Interviewer: The target is a DUF2383 domain-containing protein from Eubacteriales, and its sequence is: MSRYQLLLEELIKGLKMGVDAINAIESHIESADMKAEVLKQKAYYEKKILEGQVLKEDFKDSKTMATALETAFLKSMTKAKVMMDDSDAHIAEMLIQGCNMLIIELNQLVNHKDMDERICAYIQNILDQQQEHMDVLKKYL
The binder is a 66-residue minibinder, and its starting sequence is: HLPVDVDNPDYLAENGARVIRSMADDGDHPFARALAKKAVDVLERDPDIDPDVIQEHRDFVERYAQ

This is the structural model for those sequences.
Amino acid sequence: MSRYQLLLEELIKGLKMGVDAINAIESHIESADMKAEVLKQKAYYEKKILEGQVLKEDFKDSKTMATALETAFLKSMTKAKVMMDDSDAHIAEMLIQGCNMLIIELNQLVNHKDMDERICAYIQNILDQQQEHMDVLKKYL
Amino acid sequence: HLPVDVDNPDYLAENGARVIRSMADDGDHPFARALAKKAVDVLERDPDIDPDVIQEHRDFVERYAQ
Repeated sequence: MSRYQLLLEELIKGLKMGVDAINAIESHIESADMKAEVLKQKAYYEKKILEGQVLKEDFKDSKTMATALETAFLKSMTKAKVMMDDSDAHIAEMLIQGCNMLIIELNQLVNHKDMDERICAYIQNILDQQQEHMDVLKKYL
Repeated sequence: HLPVDVDNPDYLAENGARVIRSMADDGDHPFARALAKKAVDVLERDPDIDPDVIQEHRDFVERYAQ
């Protein structure tokens, strides 16, 4: 239980960094279709943050041992915020890199046996959506 | 614009209904109901929140009870 609370806190933190990265670059996107996709992704992240926060309430009363995890996704989103080349293609490249890092981290988590079914379903939804988002972003490279 | 925060009554008053509807549209009725219940709890504790907003979230709790 304490692992699930910490896991959700770290994932929520990463999703918040994703929102912050999009906020920092959205005005630089020239293609209207790409901007619409990126804003749709921001809304998706905001929804998953709230879902994660609600889900975390269900694990709050079990155990209190916490272990901090750093994710490559969090580091990749930080790089997107400070990029110097703001072309649509470079923005798409940086966002795709973030999606790939999150996919790697989330697959490592779900490969652990005995994961709670609700948490596994929550993570799997994010994995599937990240793949779909990357497939759209590829068109702008 | 307010940072996403399930414990912030101003955030929930501005955004809660939109997100609950989005969850329900995706078929995530358990999440929609859970968020609505949490939102009622947080919104009711803030005296500055429009009672109509609070009632909207109570209605979501009933709508997604099953």
Every structure and every verdict on binding discussed here is computed from a modelled interface, not measured in a laboratory. When comparing with the starting design, has the version with V4I, D5N and Y11R improved binding to the target?

Designer: No, predicted binding declines sharply, so the starting design remains the best design so far. In it, V4 in the opening loop rests against the target's E46, I49 and L50, D5 beside it has only slight contact with L50 and Q53, and Y11 in helix 1 covers L50. The model gives no dependable placement for the new side chains. Charged R11 is probably a poor partner for greasy L50, but the three substitutions can't be separated.

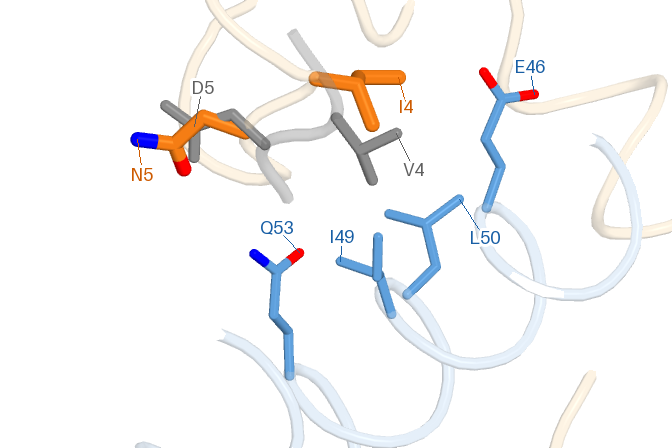
V4I and D5N laid onto the earlier design's pose, with old side chains gray, new ones orange and the target's E46, I49, L50 and Q53 blue. The close-ups each come from a single predicted structure, whose polar contacts are dashed; some don't hold up in repeat predictions, and the text doesn't count them.

Interviewer: Give me a call on D5H alone: keep, cut or indifferent?

Designer: Indifferent; predicted binding is flat, and the substitution isn't carried forward. H5 makes fuller contact with the target's Q53 than D5 does. Elsewhere, the binder's H1 now touches N23, while Y11 and R18 both engage E46, by a hydrogen bond and a salt bridge. Those apparent gains don't show up as better predicted binding, and the contacts don't say why.

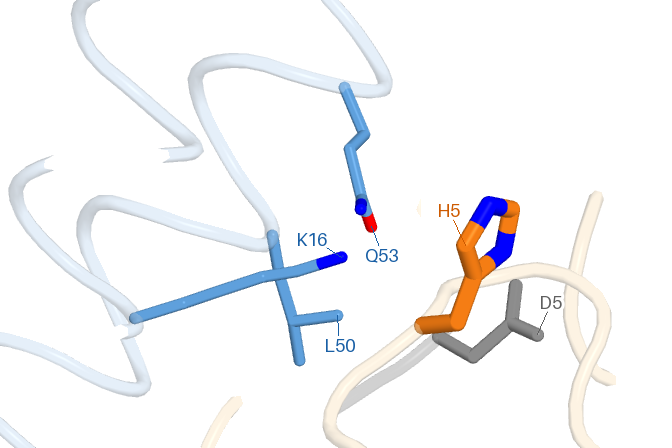
D5H in close-up, with the target's K16, L50 and Q53.

Interviewer: Does R18N weaken or strengthen the grip of this binder on the target?

Designer: It weakens it, according to the prediction, so R18 stays. This helix 1 residue lies at the edge of the target's E46, with only light contact in the best design so far. The model can't place N18 reliably. A likely reason is charge: arginine is positive and suits acidic E46, whereas asparagine is neutral.

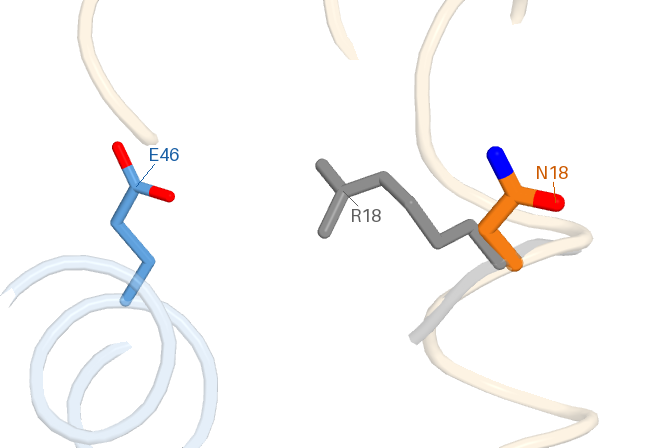
R18N in close-up, with the target's E46.

Interviewer: Does D5N, this time on its own, leave binding unchanged?

Designer: No, predicted binding goes down, and D5 is retained. N5 keeps a slight contact with the target's Q53 but loses the one with L50. Further away, S22 loses its hydrogen bond to K47 and F31 loses its contact with L55. Lost charge alone can't be the explanation, since H5 also lacks aspartate's negative charge and holds level. The contacts show what changes, but not why.

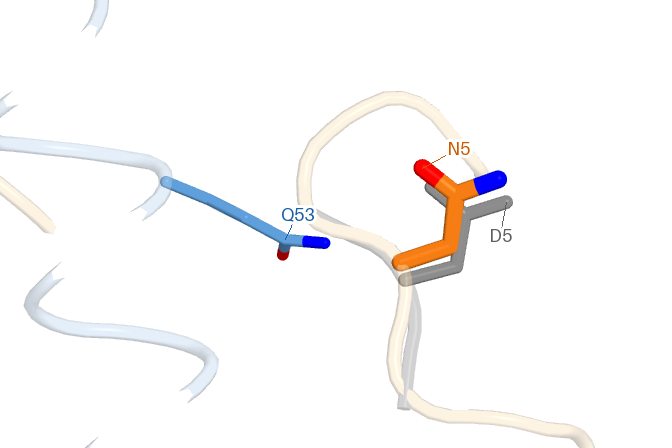
D5N in close-up, with the target's Q53.

Interviewer: Evaluate how V19I, D28N and D52A together affect this binder compared with the best design so far.

Designer: The trio probably outperforms it, and becomes the best design so far. In helix 1, I19 keeps V19's contacts with the target's K47 and L50. In the loop after that helix, N28 replaces an aspartate that sat close to acidic E51, so less charge repulsion may help. A52, in helix 3, has no steady target contact, and neither did D52. H1 also gains contact with N23, and R18 a salt bridge with E46. No single substitution can claim the credit.

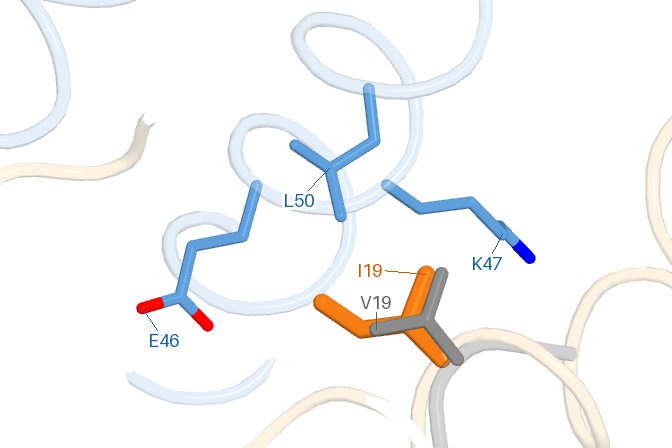
V19I in close-up, with the target's E46, K47 and L50.

Interviewer: If we make Y11K in that new design, do we lose affinity?

Designer: Yes, predicted affinity falls sharply, so Y11 stays. The tyrosine's ring rests against the target's L50 from helix 1, and the model finds no reliable position for K11. Lysine swaps an aromatic ring for a charged chain, which probably suits a greasy leucine less well.

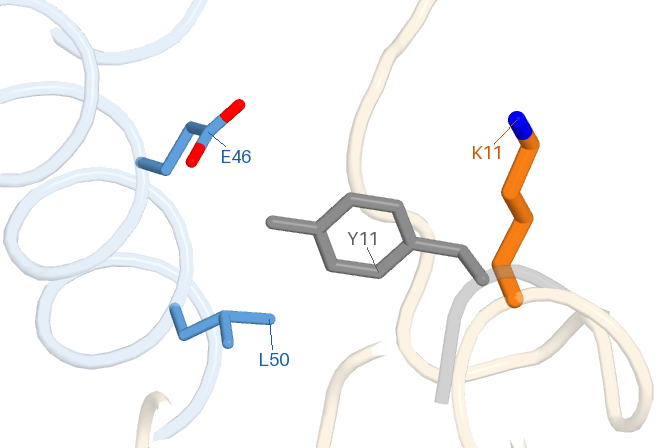
Y11K in close-up, with the target's E46 and L50.

Interviewer: When comparing with the best design so far, has the version with V6H, R18E and L35Y improved binding?

Designer: No, predicted binding is far weaker, and all three are dropped. In the opening loop, V6 touches the target's Q53 and hydrogen-bonds to it through its own backbone. R18 pairs with E46, and L35 in helix 2 sits against L50 and V54. None of the replacements is placed dependably. E18 would set negative charge near acidic E46, a plausible part of the problem, though the others may matter as much.

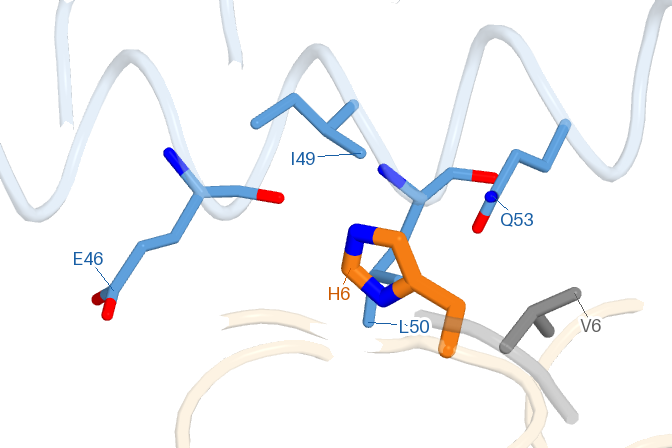
V6H laid onto the earlier design's pose, with the target's E46, I49, L50 and Q53.

Interviewer: Give me a call on V6L, S22G and D26L: keep, cut or indifferent?

Designer: Cut; predicted binding worsens greatly. V6 has the same role at Q53 as before. In helix 1, S22 hydrogen-bonds to the target's K47 and D26 forms a salt bridge with it, despite also lying near acidic E51. Neither G22 nor L26 has a side chain able to replace those polar links, which may explain much of the drop. The effect of L6 can't be isolated.

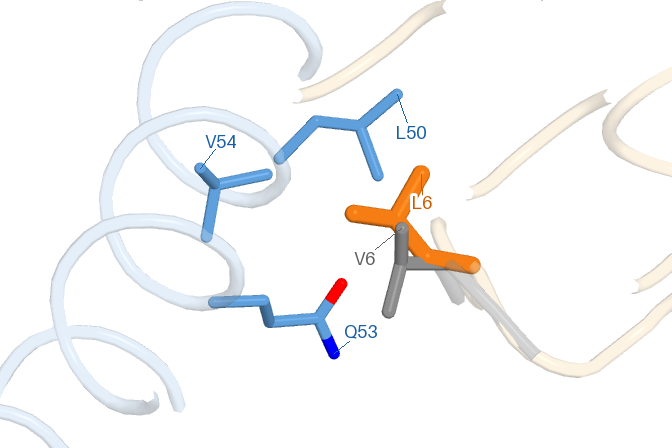
V6L laid onto the earlier design's pose, with the target's L50, Q53 and V54.

Interviewer: Does N28S weaken or strengthen the grip?

Designer: It weakens it considerably in the prediction, so N28 is kept. Both residues make the same slight contact with the target's E51 from the loop between helices 1 and 2. The only listed loss is H1's contact with N23. Serine and asparagine are both polar and uncharged, so charge doesn't separate them, and the contacts don't account for so large a drop.

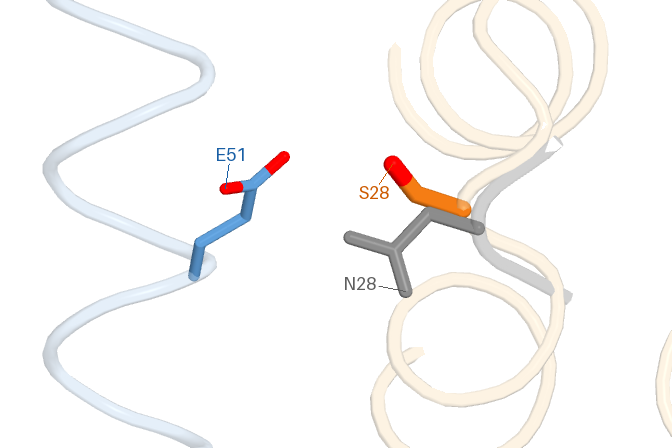
N28S in close-up, with the target's E51.

Interviewer: Does the combination of M23N, D26I and L35V leave binding unchanged?

Designer: No, predicted binding goes down steeply, and the best design so far stands. M23 in helix 1 lies across the target's K47 and E51, D26 holds K47 by a salt bridge, and L35 fills space against L50 and V54. The new side chains have no dependable placement. I26 can't form a salt bridge, and V35 is smaller than leucine; either could contribute, but the blame stays shared.

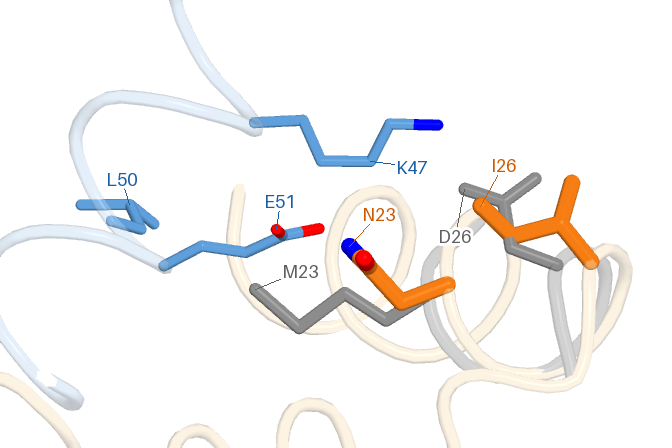
M23N and D26I laid onto the earlier design's pose, with the target's K47, L50 and E51.

Interviewer: Evaluate how V6D affects this binder compared with the best design so far.

Designer: It probably outperforms it, and D6 is carried forward. D6 retains both the contact with the target's Q53 and the hydrogen bond from the binder's own backbone. Around it, D5 gains a salt bridge with K16 and a hydrogen bond to Q53, and A34 now touches V54. In exchange, Y11 loses its contact with L50 and L35 its contact with V54. The new polar links at D5 may outweigh those losses.

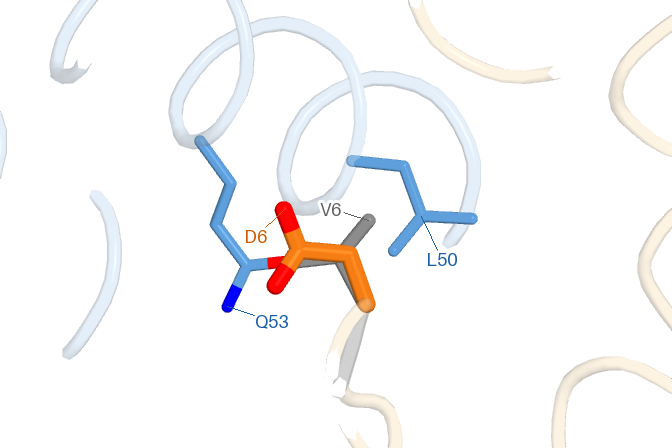
V6D in close-up, with the target's L50 and Q53.

Interviewer: If we make Y11K, I19L and M23A in this design, do we lose affinity?

Designer: Yes, predicted affinity falls a long way, and none is kept. All three sit in helix 1. Y11 now hydrogen-bonds to the target's E46, I19 rests against K47 and L50, and M23 covers K47, L50 and E51. The model offers no trustworthy placement for the replacements. A23 is much smaller than methionine and probably covers less, but the individual effects are mixed together.

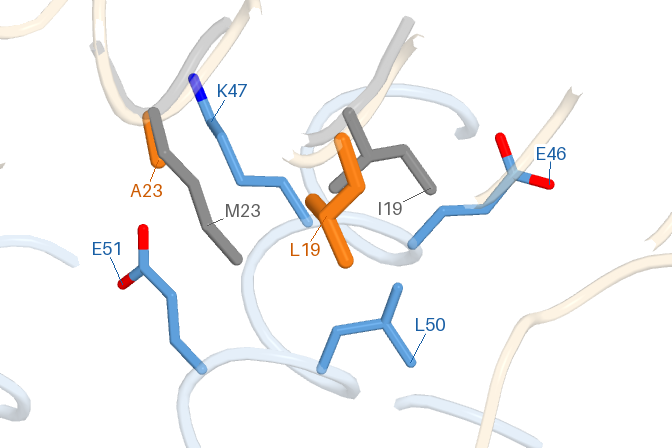
I19L and M23A laid onto the earlier design's pose, with the target's E46, K47, L50 and E51.

Interviewer: When comparing with the best design so far, has the M23P version improved binding?

Designer: No, predicted binding declines sharply, and here one substitution is responsible. M23 spans the target's K47, L50 and E51 from within helix 1. Proline tends to disrupt a helix and lacks methionine's long side chain, so both the support and the coverage probably suffer.

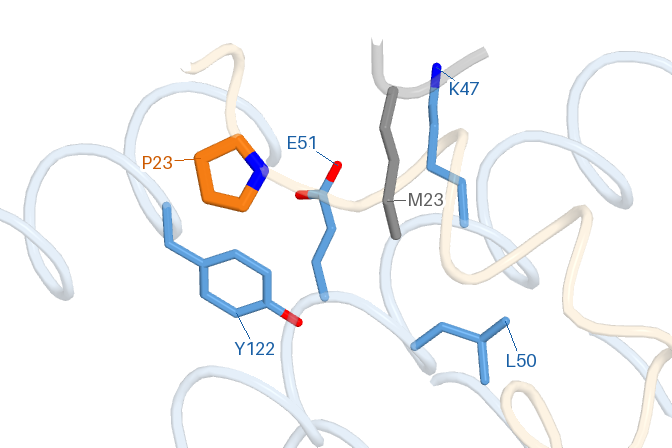
M23P laid onto the earlier design's pose, with the target's K47, L50, E51 and Y122.

Interviewer: Give me a call on D5P, Y11F and F31Q: keep, cut or indifferent?

Designer: Cut; predicted binding is much worse. D5 currently pairs with the target's K16 and hydrogen-bonds to Q53, Y11 hydrogen-bonds to E46, and F31 in helix 2 nestles against E51, V54 and L55. P5 can't form the salt bridge, F11 lacks tyrosine's hydroxyl, and Q31 puts a polar group beside greasy V54 and L55. Each is a plausible cost, but none is tested alone here.

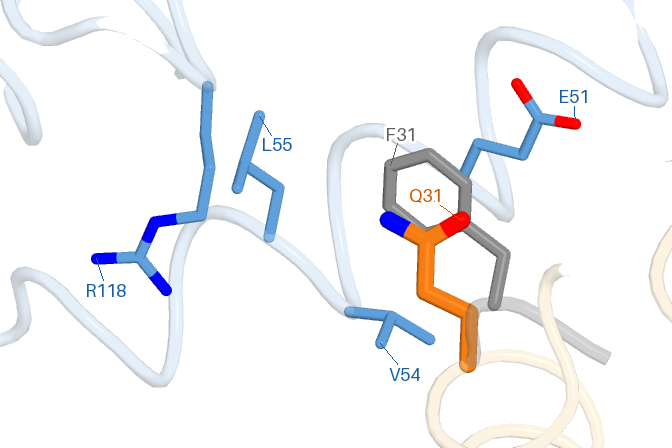
F31Q in close-up, with the target's E51, V54, L55 and R118.

Interviewer: Do D5Y, D6E and F31Y weaken or strengthen the grip?

Designer: They weaken it markedly, by the model's reckoning, so D5, D6 and F31 remain. Y5 gives up the negative charge that pairs with the target's K16, a likely cost. E6 keeps its charge but is longer than aspartate, while Y31 adds a polar hydroxyl to the ring facing V54 and L55. With no dependable placement for any of them, their shares can't be told apart.

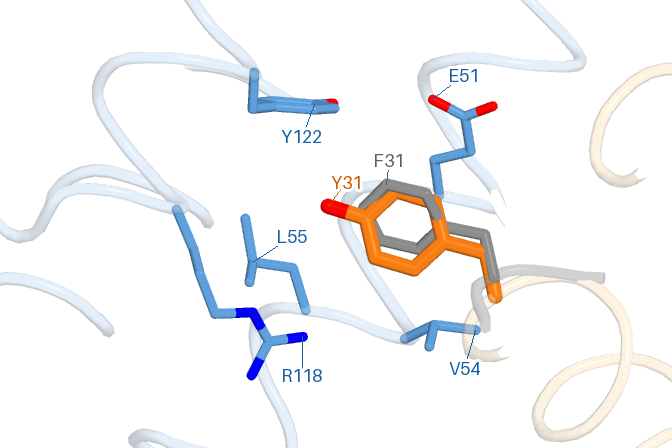
F31Y in close-up, with the target's E51, V54, L55, R118 and Y122.

Interviewer: Does I19L by itself leave binding unchanged?

Designer: No, predicted binding goes down a great deal, and I19 stays. L19 still touches the target's K47 and L50, and even reaches E46. Yet the opening loop loses its hold: D5 no longer engages K16 or Q53, and D6 loses its backbone hydrogen bond to Q53. Leucine is equally greasy but differently branched, so shape may matter here, though the local contacts don't show how.

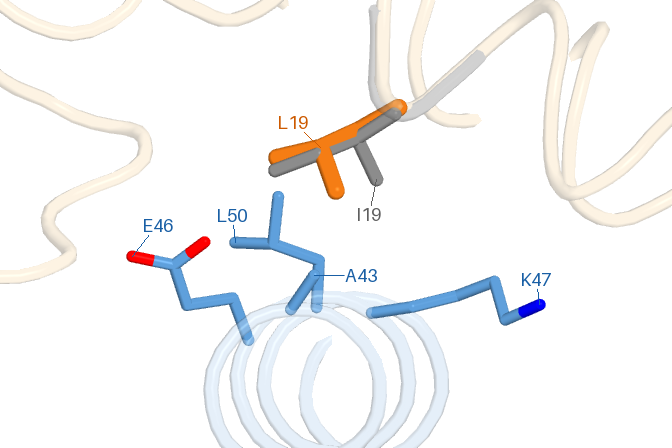
I19L in close-up, with the target's A43, E46, K47 and L50.

Interviewer: Evaluate how V4K, I19R and L35S affect this binder compared with the best design so far.

Designer: The trio probably underperforms it badly, and is discarded. V4 rests against the target's E46 and I49, I19 against K47 and L50, and L35 against L50. All three replacements are more polar, and R19 would also bring positive charge towards K47. That probably suits this greasy patch poorly, though no one change can be singled out.

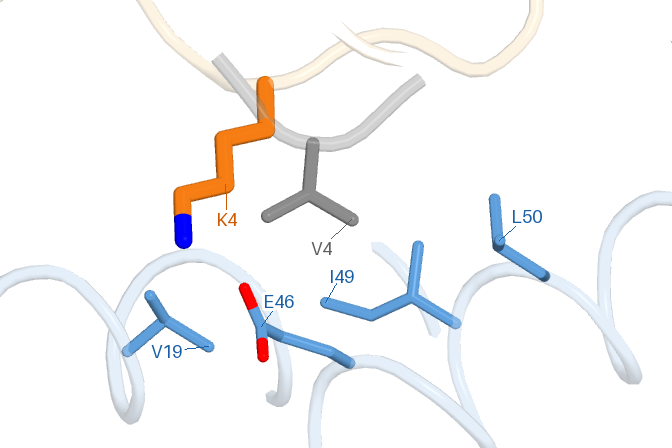
V4K laid onto the earlier design's pose, with the target's V19, E46, I49 and L50.

Interviewer: Which design finishes as the overall best, and what does this target want from a binder?

Designer: The best overall is the one carrying V6D, V19I, D28N and D52A, predicted to bind far better than the starting design. Its sequence is: HLPVDDDNPDYLAENGARIIRSMADDGNHPFARALAKKAVDVLERDPDIDPAVIQEHRDFVERYAQ

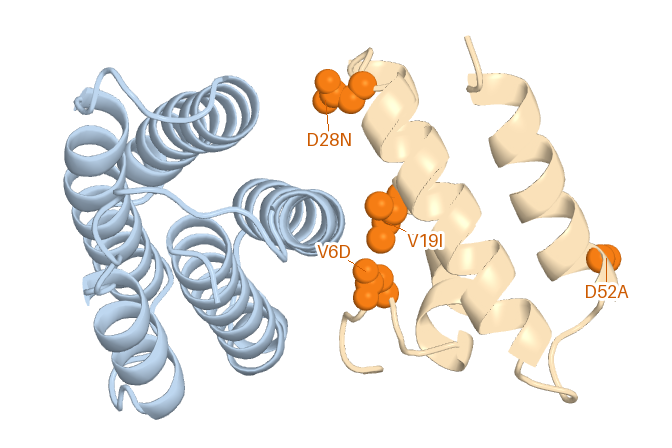
The whole final complex, with the target pale blue, the binder pale orange and the side chains that differ from the start shown as orange spheres.

Designer: The predictions favor a greasy core ringed by matched charges. At the core, I19, M23 and L35 meet the target's L50, V4 meets I49, and F31 meets V54 and L55. I19 and M23 have the clearest support, since L19 and P23 each fail alone; V4, F31 and L35 were changed only in company. Y11 should stay aromatic and keep its hydroxyl: K11 fails alone, while the case against F11 is less certain.

Around that core, R18 suits acidic E46, and D26 and S22 suit K47, though those last two were never tested singly. In the opening loop, D6 is favored at Q53, and D5 pairs with K16 once D6 is present. At position 28, asparagine is favored over serine for reasons the contacts leave open. What to avoid is charge or lost bulk against L50, proline within helix 1, and acidic residues facing E46.